Engineer: The target is small ribosomal subunit protein bS6 from a Nitrospirota bacterium: MPVALYESVFIIHPSTSDDDVNAIIERVREIIAKPGGNVVHVETWGRKKLAYEVKKQRKGNYVLLNYEGGSGVVQELERNFRLMDSVLKFMTIKVDPRIGVLRPHAPSAEGGAAAAPAAEGAPRPEAAVS

The starting antibody Fv, numbered sequentially along its heavy (H:) and light (L:) chains, is: VH: EVQLVESGGGLVQPKGSLKLSCAASGFMFRIYAMNWVRQAPGKGLEWVARIRTDIYDYATYYADSVKDRFTISRDDSQSMLYLQMNNLKTEDTAMYYCVRDRYYPVGNRLRPTLGYWGQGTLVTVSA VL: DIQMTQSTSSLSASLGDRVTISCRASQDISNYLNWYQQKPDGTVKVLIYYASNLASGVPSRFSGSGSGTDYSLTISNLEQEDIATYFCQQDYSYSWTFGGGTKLEIK

The two are predicted to dock like this:
């Protein structure tokens, strides 16, 4: 199956504790990993105001994910988002691999860890039998 | 606020059985892996068992010292953690703590720690 | 199981001192090592995770170091509240293990 690069943004209810936000992110990583996906990058923006509401503001715990996977990874991820009461909103796009991941603070495509996007393969986060 | 309240400890004879409970509140219980950790009187800490969340199919893990004798389980609808202890031995005498994971970032990943501890419930195994 | 050894079971030091507590794993654990503090009242908290990262709310006088099989917790400028027992714990394997603990007393 060809691997595609995706970007999902989801908003967690602003009253959700920092601990619960982290636990939700860990759960989301497994949702992506279980069907064979690979999380490339995770970015949290805290309880930021939504950029599309210039005069009217809505707070939330804003999480950006960049991940790779075959068909069905996005479907499974979005199915789980709909089951999480604390997830208010989500959006996913397929990223053109020639452009790469576009981030507000990312430096341009300088050559440093350019091979690193797939290097998320650090040892498992839990010391558990899998 | 996070609360973990253990119960069900007591005096039991060797080869007996006992079931511990932990009532959890103040957090989204079903999204956390949960643990039991014990401490024999005057001794150090010993991790006993761990149960993961529904996304991991409730996978369980045990210390070698309790494997095949203890069973960890959870009820997410009631926010309860359990430890069924069978064939108890005198070396199982300890304070038993209910412990919730706490996740910390390392680079682009999260690492679990034994982050929130209950007050414990005492199990004494004596003839 | 991976055995974790804290060769010093008890340590006595003065306020303001710098103390170092050692922990050795029976195999390479690749920085999958945490440090915990147990106060005399029995309460436990995480101090250091992944060998050297300071947990939330922990004073900067605590630090962790090491790699491979050999790890250390250092407390600089020792304070009265640091009276506790300190445990290392590996989470490299599926069966988590603690060291035996090092009890710190202040003269």
């Amino acid at each position: 199956m060809p691997v595609a690069l995706y970007e999902s943004v989801f908003i967690i209810h602003p009253s959700t504790s920092d601990d619960d936000v982290n636990a939700i992110i860990e759960r989301v990583r497994e949702i992506i990993a279980k069907p064979g996906g690979n999380v490339v990058h995770v970015e949290t923006w805290g309880r930021k105001k939504l950029a599309y509401e210039v005069k009217k503001q809505r707070k939330g715990n804003y999480v950006l994910l960049n991940y790779e996977g075959g068909s069905g990874v996005v479907q499974e991820l979005e199915r789980n988002f709909r089951l999480m009461d604390s997830v208010l909103k989500f959006m996913t796009i397929k990223v053109d691999p020639r452009i790469g991941v576009l981030r507000p603070h990312a430096p341009s495509a300088e050559g440093g860890a350019a091979a690193a996007p797939a290097a998320e393969g650090a040892p498992r986060p839990e010391a558990a039998v899998s | 606020e996070v609360q973990l309240v253990e119960s069900g400890g007591g005096l039991v004879q060797p080869k007996g059985s006992l079931k511990l409970s932990c009532a959890a509140s103040g957090f989204m219980f079903r999204i956390y892996a949960m643990n039991w950790v014990r401490q024999a009187p005057g001794k150090g800490l010993e991790w006993v068992a761990r149960i993961r969340t529904d996304i991991y199919d409730y996978a369980t893990y045990y210390a070698d010292s309790v494997k095949d004798r203890f069973t960890i389980s959870r009820d997410d609808s009631q926010s309860m953690l359990y430890l069924q202890m069978n064939n108890l031995k005198t070396e199982d005498t300890a304070m038993y703590y209910c412990v919730r994971d706490r996740y910390y970032p390392v680079g682009n990943r999260l690492r679990p720690t034994l982050g929130y501890w209950g007050q414990g419930t005492l199990v004494t195994v004596s003839a | 199981d991976i055995q974790m050894t804290q060769s010093t079971s008890s340590l006595s030091a003065s306020l303001g001192d710098r103390v170092t507590i050692s922990c050795r794993a029976s195999q390479d654990i690749s920085n999958y090592l945490n440090w915990y503090q147990q106060k005399p009242d029995g309460t436990v908290k995480v101090l250091i995770y992944y060998a050297s990262n300071l947990a939330s709310g922990v004073p900067s006088r605590f630090s962790g170091s090491g790699s491979g099989t050999d790890y250390s917790l250092t407390i600089s400028n020792l304070e009265q509240e640091d009276i506790a027992t300190y445990f290392c714990q590996q989470d490299y394997s599926y069966s988590w293990t603690f060291g035996g603990g090092t009890k710190l007393e202040i003269k």

Analyst: The structures are computed rather than measured, so every effect on binding is a prediction.

Engineer: What happens in the first trial, H: arginine 52 to asparagine with H: tyrosine 103 to asparagine?

Analyst: The pair ranks far lower than the starting design, which remains the incumbent. H:Arg52, in CDR-H2, forms a salt bridge with the target's Glu126 and touches Ala128, while H:Tyr103, in CDR-H3, rests against the target's helical Ala23 and Glu26. The variant has no reliable placement. Losing either the charge or the broad ring could be responsible.

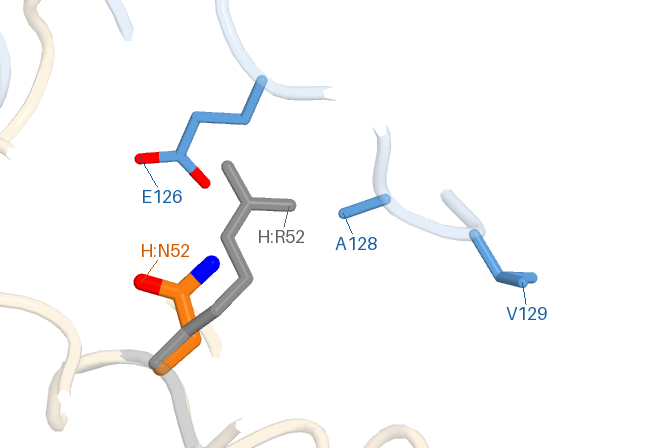
H: arginine 52 to asparagine, overlaid on the earlier pose, with the old side chain gray, the new one orange and target Glu126, Ala128 and Val129 blue. Dashes in these pictures mark polar contacts in a single prediction; the discussion ignores those that don't recur across predictions.

Engineer: What about H: leucine 110 to asparagine?

Analyst: Predicted affinity decreases sharply, so the incumbent stays. H:Leu110 in CDR-H3 nestles against the target's Asn22, Ile25 and Glu26, and with asparagine the binding geometry becomes uncertain. The side chains are similar in size, which suggests that this patch of helix needs a nonpolar partner.

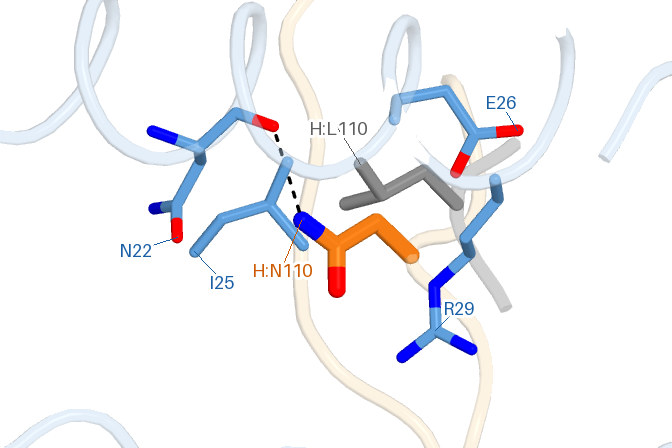
H: leucine 110 to asparagine, with target Asn22, Ile25, Glu26 and Arg29.

Engineer: And H: arginine 30 to tyrosine with L: tyrosine 94 to alanine?

Analyst: That design is predicted to bind better and becomes the incumbent, carrying both substitutions forward. H:Arg30 in CDR-H1 puts a positive charge near the target's Arg27, whereas tyrosine lies against that arginine, plausibly replacing repulsion with packing. In CDR-L3, L:Tyr94 only grazes the target's C-terminal tail, as does the alanine. The pose shifts, bringing H:Met28 onto target Ile24 and H:Tyr103 onto target Asn22. This trial cannot divide the credit between the substitutions.

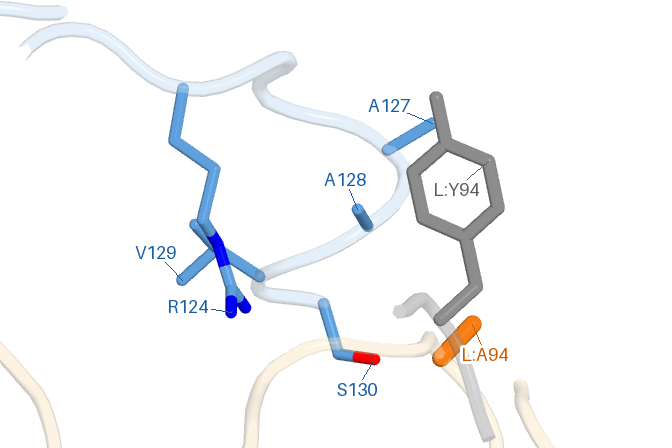
L: tyrosine 94 to alanine, with target Arg124, Ala127, Ala128, Val129 and Ser130.

Engineer: How does H: leucine 110 to lysine fare with L: tyrosine 92 to glycine?

Analyst: It underperforms in silico by a wide margin and is dropped. In the incumbent, H:Leu110 covers the target's Asn22, Ile25 and Glu26, and the backbone of L:Tyr92 in CDR-L3 hydrogen-bonds to target Arg124. The variant's position is unresolved. Lysine may suit the leucine's patch poorly despite the nearby glutamate, but glycine could also loosen the light-chain loop.

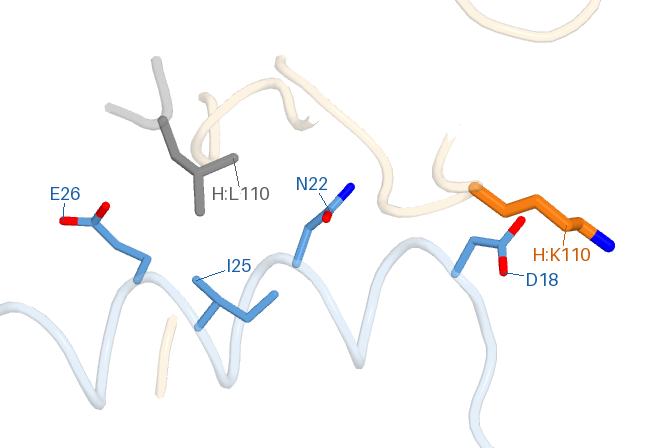
H: leucine 110 to lysine, overlaid on the earlier pose, with target Asp18, Asn22, Ile25 and Glu26.

Engineer: What comes of H: isoleucine 55 to aspartate plus H: glycine 107 to tyrosine?

Analyst: Together they are predicted to destabilize the complex severely, and neither is kept. H:Ile55 in CDR-H2 sits against the target's Arg27, Glu30 and Ile31, with its backbone hydrogen-bonded to Lys34. H:Gly107 in CDR-H3 has no consistent contact. No dependable arrangement emerges for the variant. Aspartate might be repelled by target Glu30, or tyrosine might disturb a loop shape that needs glycine.

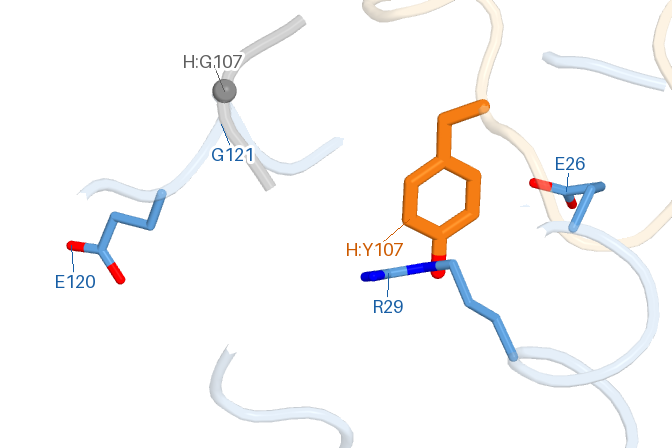
H: glycine 107 to tyrosine, overlaid on the earlier pose, with target Glu26, Arg29, Glu120 and Gly121.

Engineer: What does H: arginine 111 to asparagine do?

Analyst: It ranks far lower, leaving the incumbent in place. H:Arg111 in CDR-H3 lies near the target's Arg124, so removing its charge might seem helpful, yet the variant cannot be placed with any certainty. The contacts do not explain this. The arginine may help to organize its own loop.

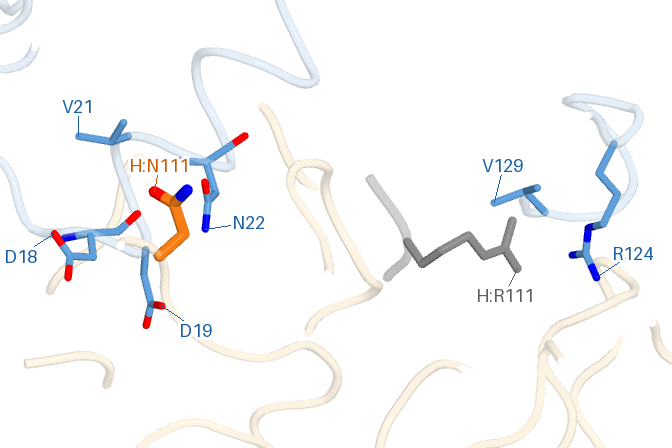
H: arginine 111 to asparagine, overlaid on the earlier pose, with target Asp18, Asp19, Val21, Asn22, Arg124 and Val129.

Engineer: And H: tyrosine 32 to asparagine?

Analyst: The variant is predicted to bind much worse and is set aside. H:Tyr32 in CDR-H1 hydrogen-bonds to the backbone of the target's Asp19 and Asp20 and to the Asp20 side chain, while leaning on Asp20 and Ala23. Asparagine merely brushes Ala23, apparently too short to do the same work. As the pose moves, H:Met28 leaves target Asp20 and Ser86, and H:Asp57 loses its salt bridge to target Lys34. New contacts, including a bridge from H:Arg100 to target Asp20, do not compensate.

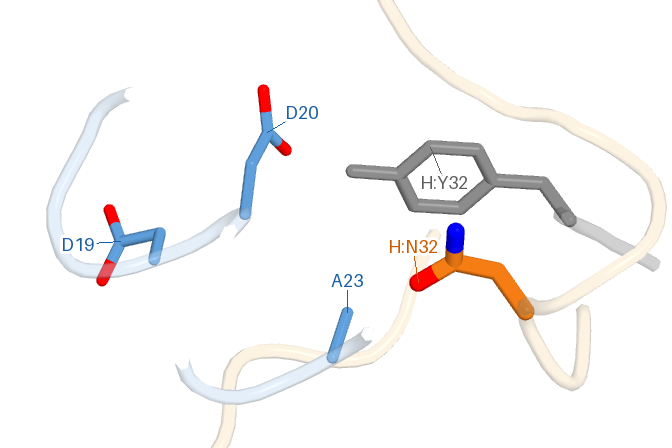
H: tyrosine 32 to asparagine, with target Asp19, Asp20 and Ala23.

Engineer: What is the effect of H: asparagine 108 to glycine?

Analyst: Predicted affinity decreases, so the asparagine stays. From CDR-H3, H:Asn108 reaches a target strand, hydrogen-bonding to the backbone of Val40 and Val42 and touching His41. Glycine keeps the hydrogen bond from its own backbone to target Arg29, but the strand contacts vanish and the pose shifts. The side-chain amide therefore seems to be a useful anchor.

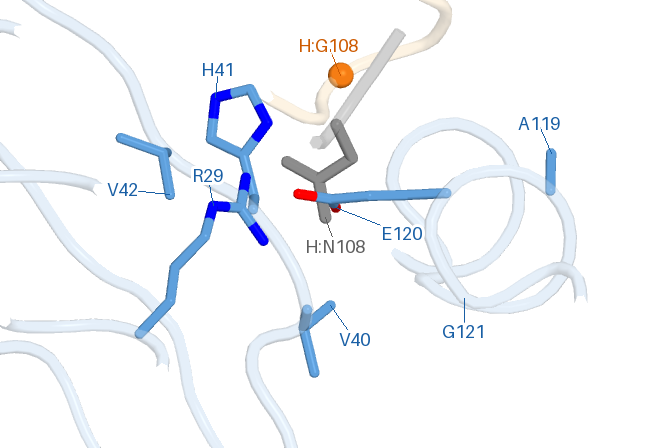
H: asparagine 108 to glycine, with target Arg29, Val40, His41, Val42 and Ala119 to Gly121.

Engineer: How about H: tyrosine 30 to alanine?

Analyst: Alanine underperforms in silico, and tyrosine is retained. The ring lies against the target's Arg27, which the methyl group scarcely reaches in the shifted pose. Both residues are neutral, so tyrosine appears to contribute through contact, beyond simply avoiding a like charge.

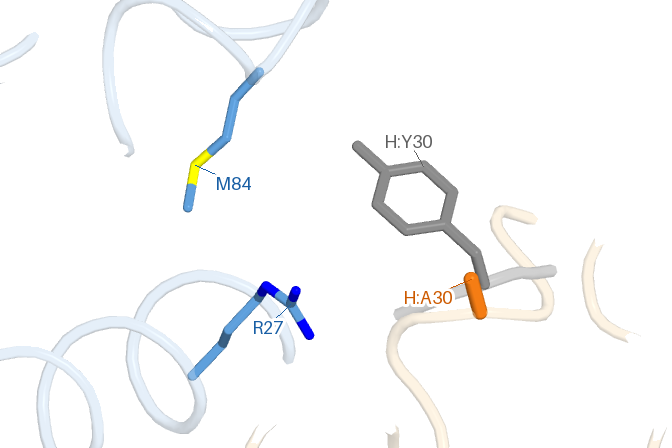
H: tyrosine 30 to alanine, with target Arg27 and Met84.

Engineer: Suppose we take H: tyrosine 30 to arginine with H: arginine 111 to isoleucine?

Analyst: The combination ranks far lower and is discarded. H:Arg30 again brings a like charge to the target's Arg27 in place of the ring. H:Ile111 removes the charge pairing near target Arg124 but finds no lasting contact. The pose changes, and L:Tyr92 picks up target Pro125. Earlier trials give reason to suspect both substitutions.

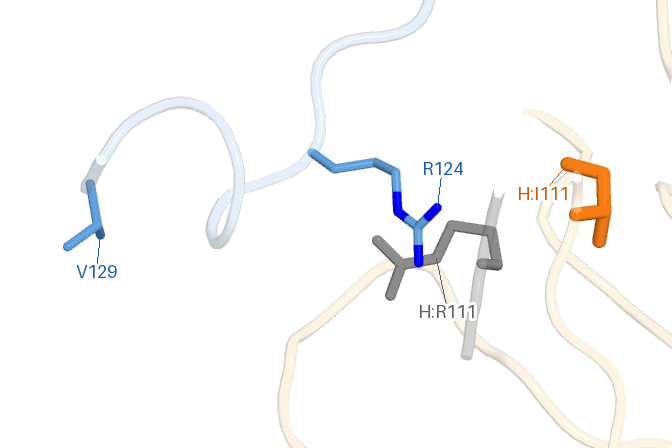
H: arginine 111 to isoleucine, with target Arg124 and Val129.

Engineer: What about L: alanine 94 to valine?

Analyst: Predicted affinity is essentially unchanged, and the incumbent keeps alanine. L:Ala94 only skims the target's Ala127 and Ala128, and valine has no persistent contact after the pose adjusts. This peripheral position seems indifferent between these small side chains.

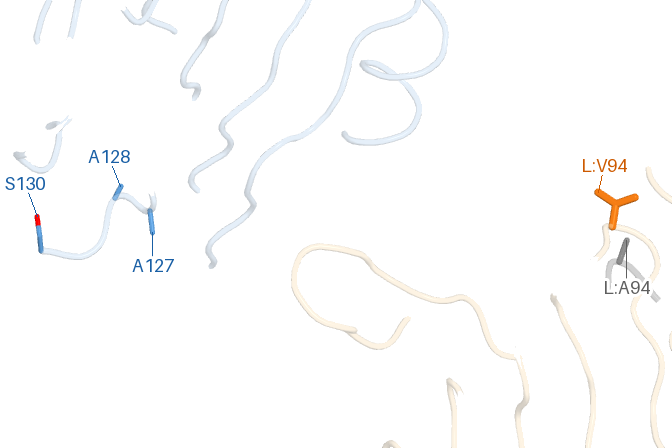
L: alanine 94 to valine, with target Ala127, Ala128 and Ser130.

Engineer: And H: tyrosine 56 to histidine with H: arginine 111 to aspartate?

Analyst: This pair is predicted to destabilize the complex greatly, so the incumbent holds. H:Tyr56 in CDR-H2 contacts the target's Glu30 and Glu126. Aspartate at H:111 could in principle attract target Arg124, but the variant settles into no trustworthy pose. Asparagine alone at H:111 also ranks far lower, so losing the arginine may be enough, and histidine's effect remains unknown.

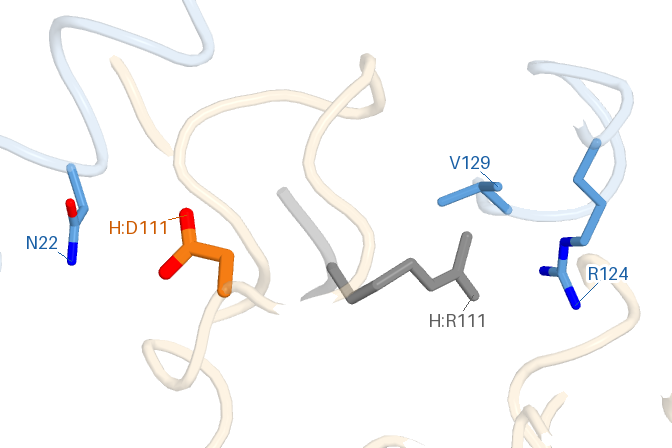
H: arginine 111 to aspartate, overlaid on the earlier pose, with target Asn22, Arg124 and Val129.

Engineer: How does H: isoleucine 55 to leucine do alongside H: leucine 110 to alanine?

Analyst: The design is predicted to bind far worse and is not adopted. Its placement is too uncertain to assign new contacts. Leucine changes the branching of the side chain facing the target's Arg27, Glu30 and Ile31, while alanine removes most of the one covering target Asn22, Ile25 and Glu26. Given the other trials at H:110, I suspect the alanine, though neither substitution is isolated.

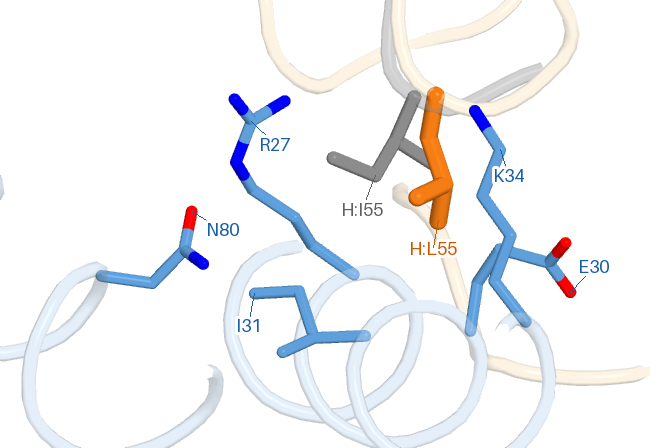
H: isoleucine 55 to leucine, overlaid on the earlier pose, with target Arg27, Glu30, Ile31, Lys34 and Asn80.

Engineer: What happens with H: tyrosine 56 to leucine?

Analyst: It outperforms the incumbent in silico and takes its place. Tyrosine touches the target's Glu30 and Glu126, while leucine keeps only Glu30, in a shifted pose. The smaller side chain may fit better against the helix, though the contacts alone do not account for the gain.

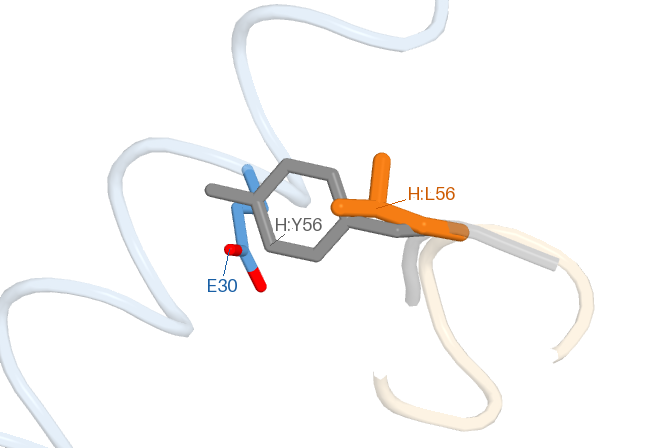
H: tyrosine 56 to leucine, with the old binder overlaid on the new pose, beside target Glu30.

Engineer: And H: methionine 28 to leucine with H: isoleucine 55 to valine?

Analyst: They rank about level with the incumbent, which stays. H:Met28 in CDR-H1 touches the target's Asp20, Ile24 and Ser86. With the pose shifted, leucine retains only Asp20 but adds a backbone hydrogen bond to it. H:Val55 preserves the isoleucine's contacts with target Arg27, Glu30, Ile31 and Lys34. Both nonpolar replacements seem tolerated, although opposing effects could cancel.

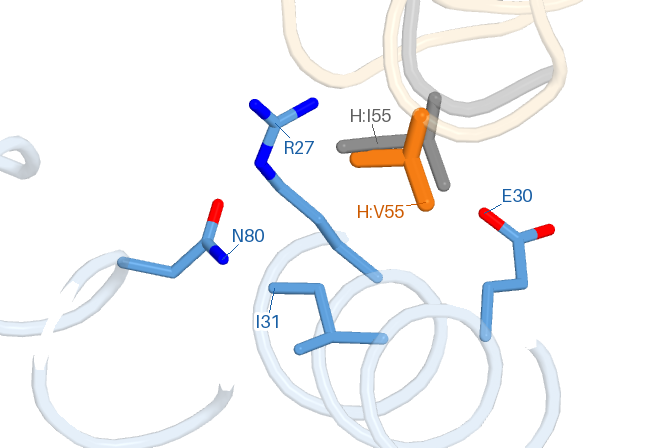
H: isoleucine 55 to valine, with target Arg27, Glu30, Ile31 and Asn80.

Engineer: Which design comes out best overall?

Analyst: The one carrying H:Tyr30, H:Leu56 and L:Ala94, which ranks far higher than the start and has a confidently modeled interface: VH: EVQLVESGGGLVQPKGSLKLSCAASGFMFYIYAMNWVRQAPGKGLEWVARIRTDILDYATYYADSVKDRFTISRDDSQSMLYLQMNNLKTEDTAMYYCVRDRYYPVGNRLRPTLGYWGQGTLVTVSA VL: DIQMTQSTSSLSASLGDRVTISCRASQDISNYLNWYQQKPDGTVKVLIYYASNLASGVPSRFSGSGSGTDYSLTISNLEQEDIATYFCQQDYSASWTFGGGTKLEIK

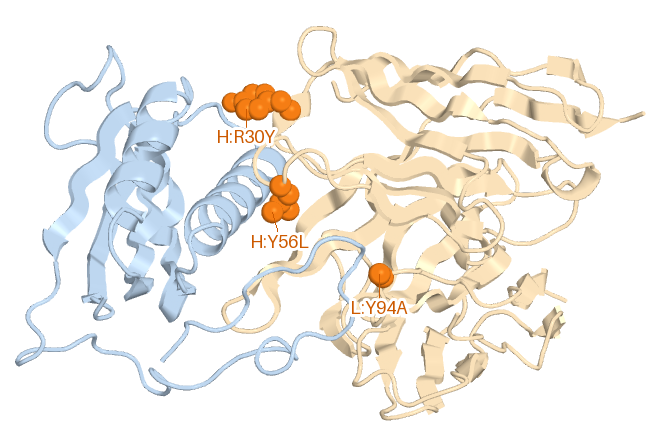
The whole final complex, with the target pale blue, the binder pale orange and side chains that differ from the start as orange spheres.

Engineer: What does this target want from a binder?

Analyst: The predictions favor a heavy chain that follows the target's helix from Asp19 to Lys34. They favor tyrosine at H:32 for hydrogen bonds around target Asp19 and Asp20, an aromatic ring at H:30 against target Arg27, and asparagine at H:108 to reach the neighboring strand. Nonpolar side chains complete the fit: leucine at H:110 over target Ile25, leucine at H:56 beside target Glu30, and isoleucine or perhaps valine at H:55 against target Ile31.

The final model also matches charges, pairing H:Arg100 and H:Arg102 with target Asp19, H:Arg52 with target Glu30, H:Asp54 with target Arg27, and H:Asp57 with target Lys34, although no trial isolates those bridges.

The predictions argue against shrinking H:30, H:32 or H:108, making H:110 polar, and probably against a positive charge at H:30. They also favor keeping H:Arg111, since every variant replacing it ranks far lower, even though its contacts make it look dispensable.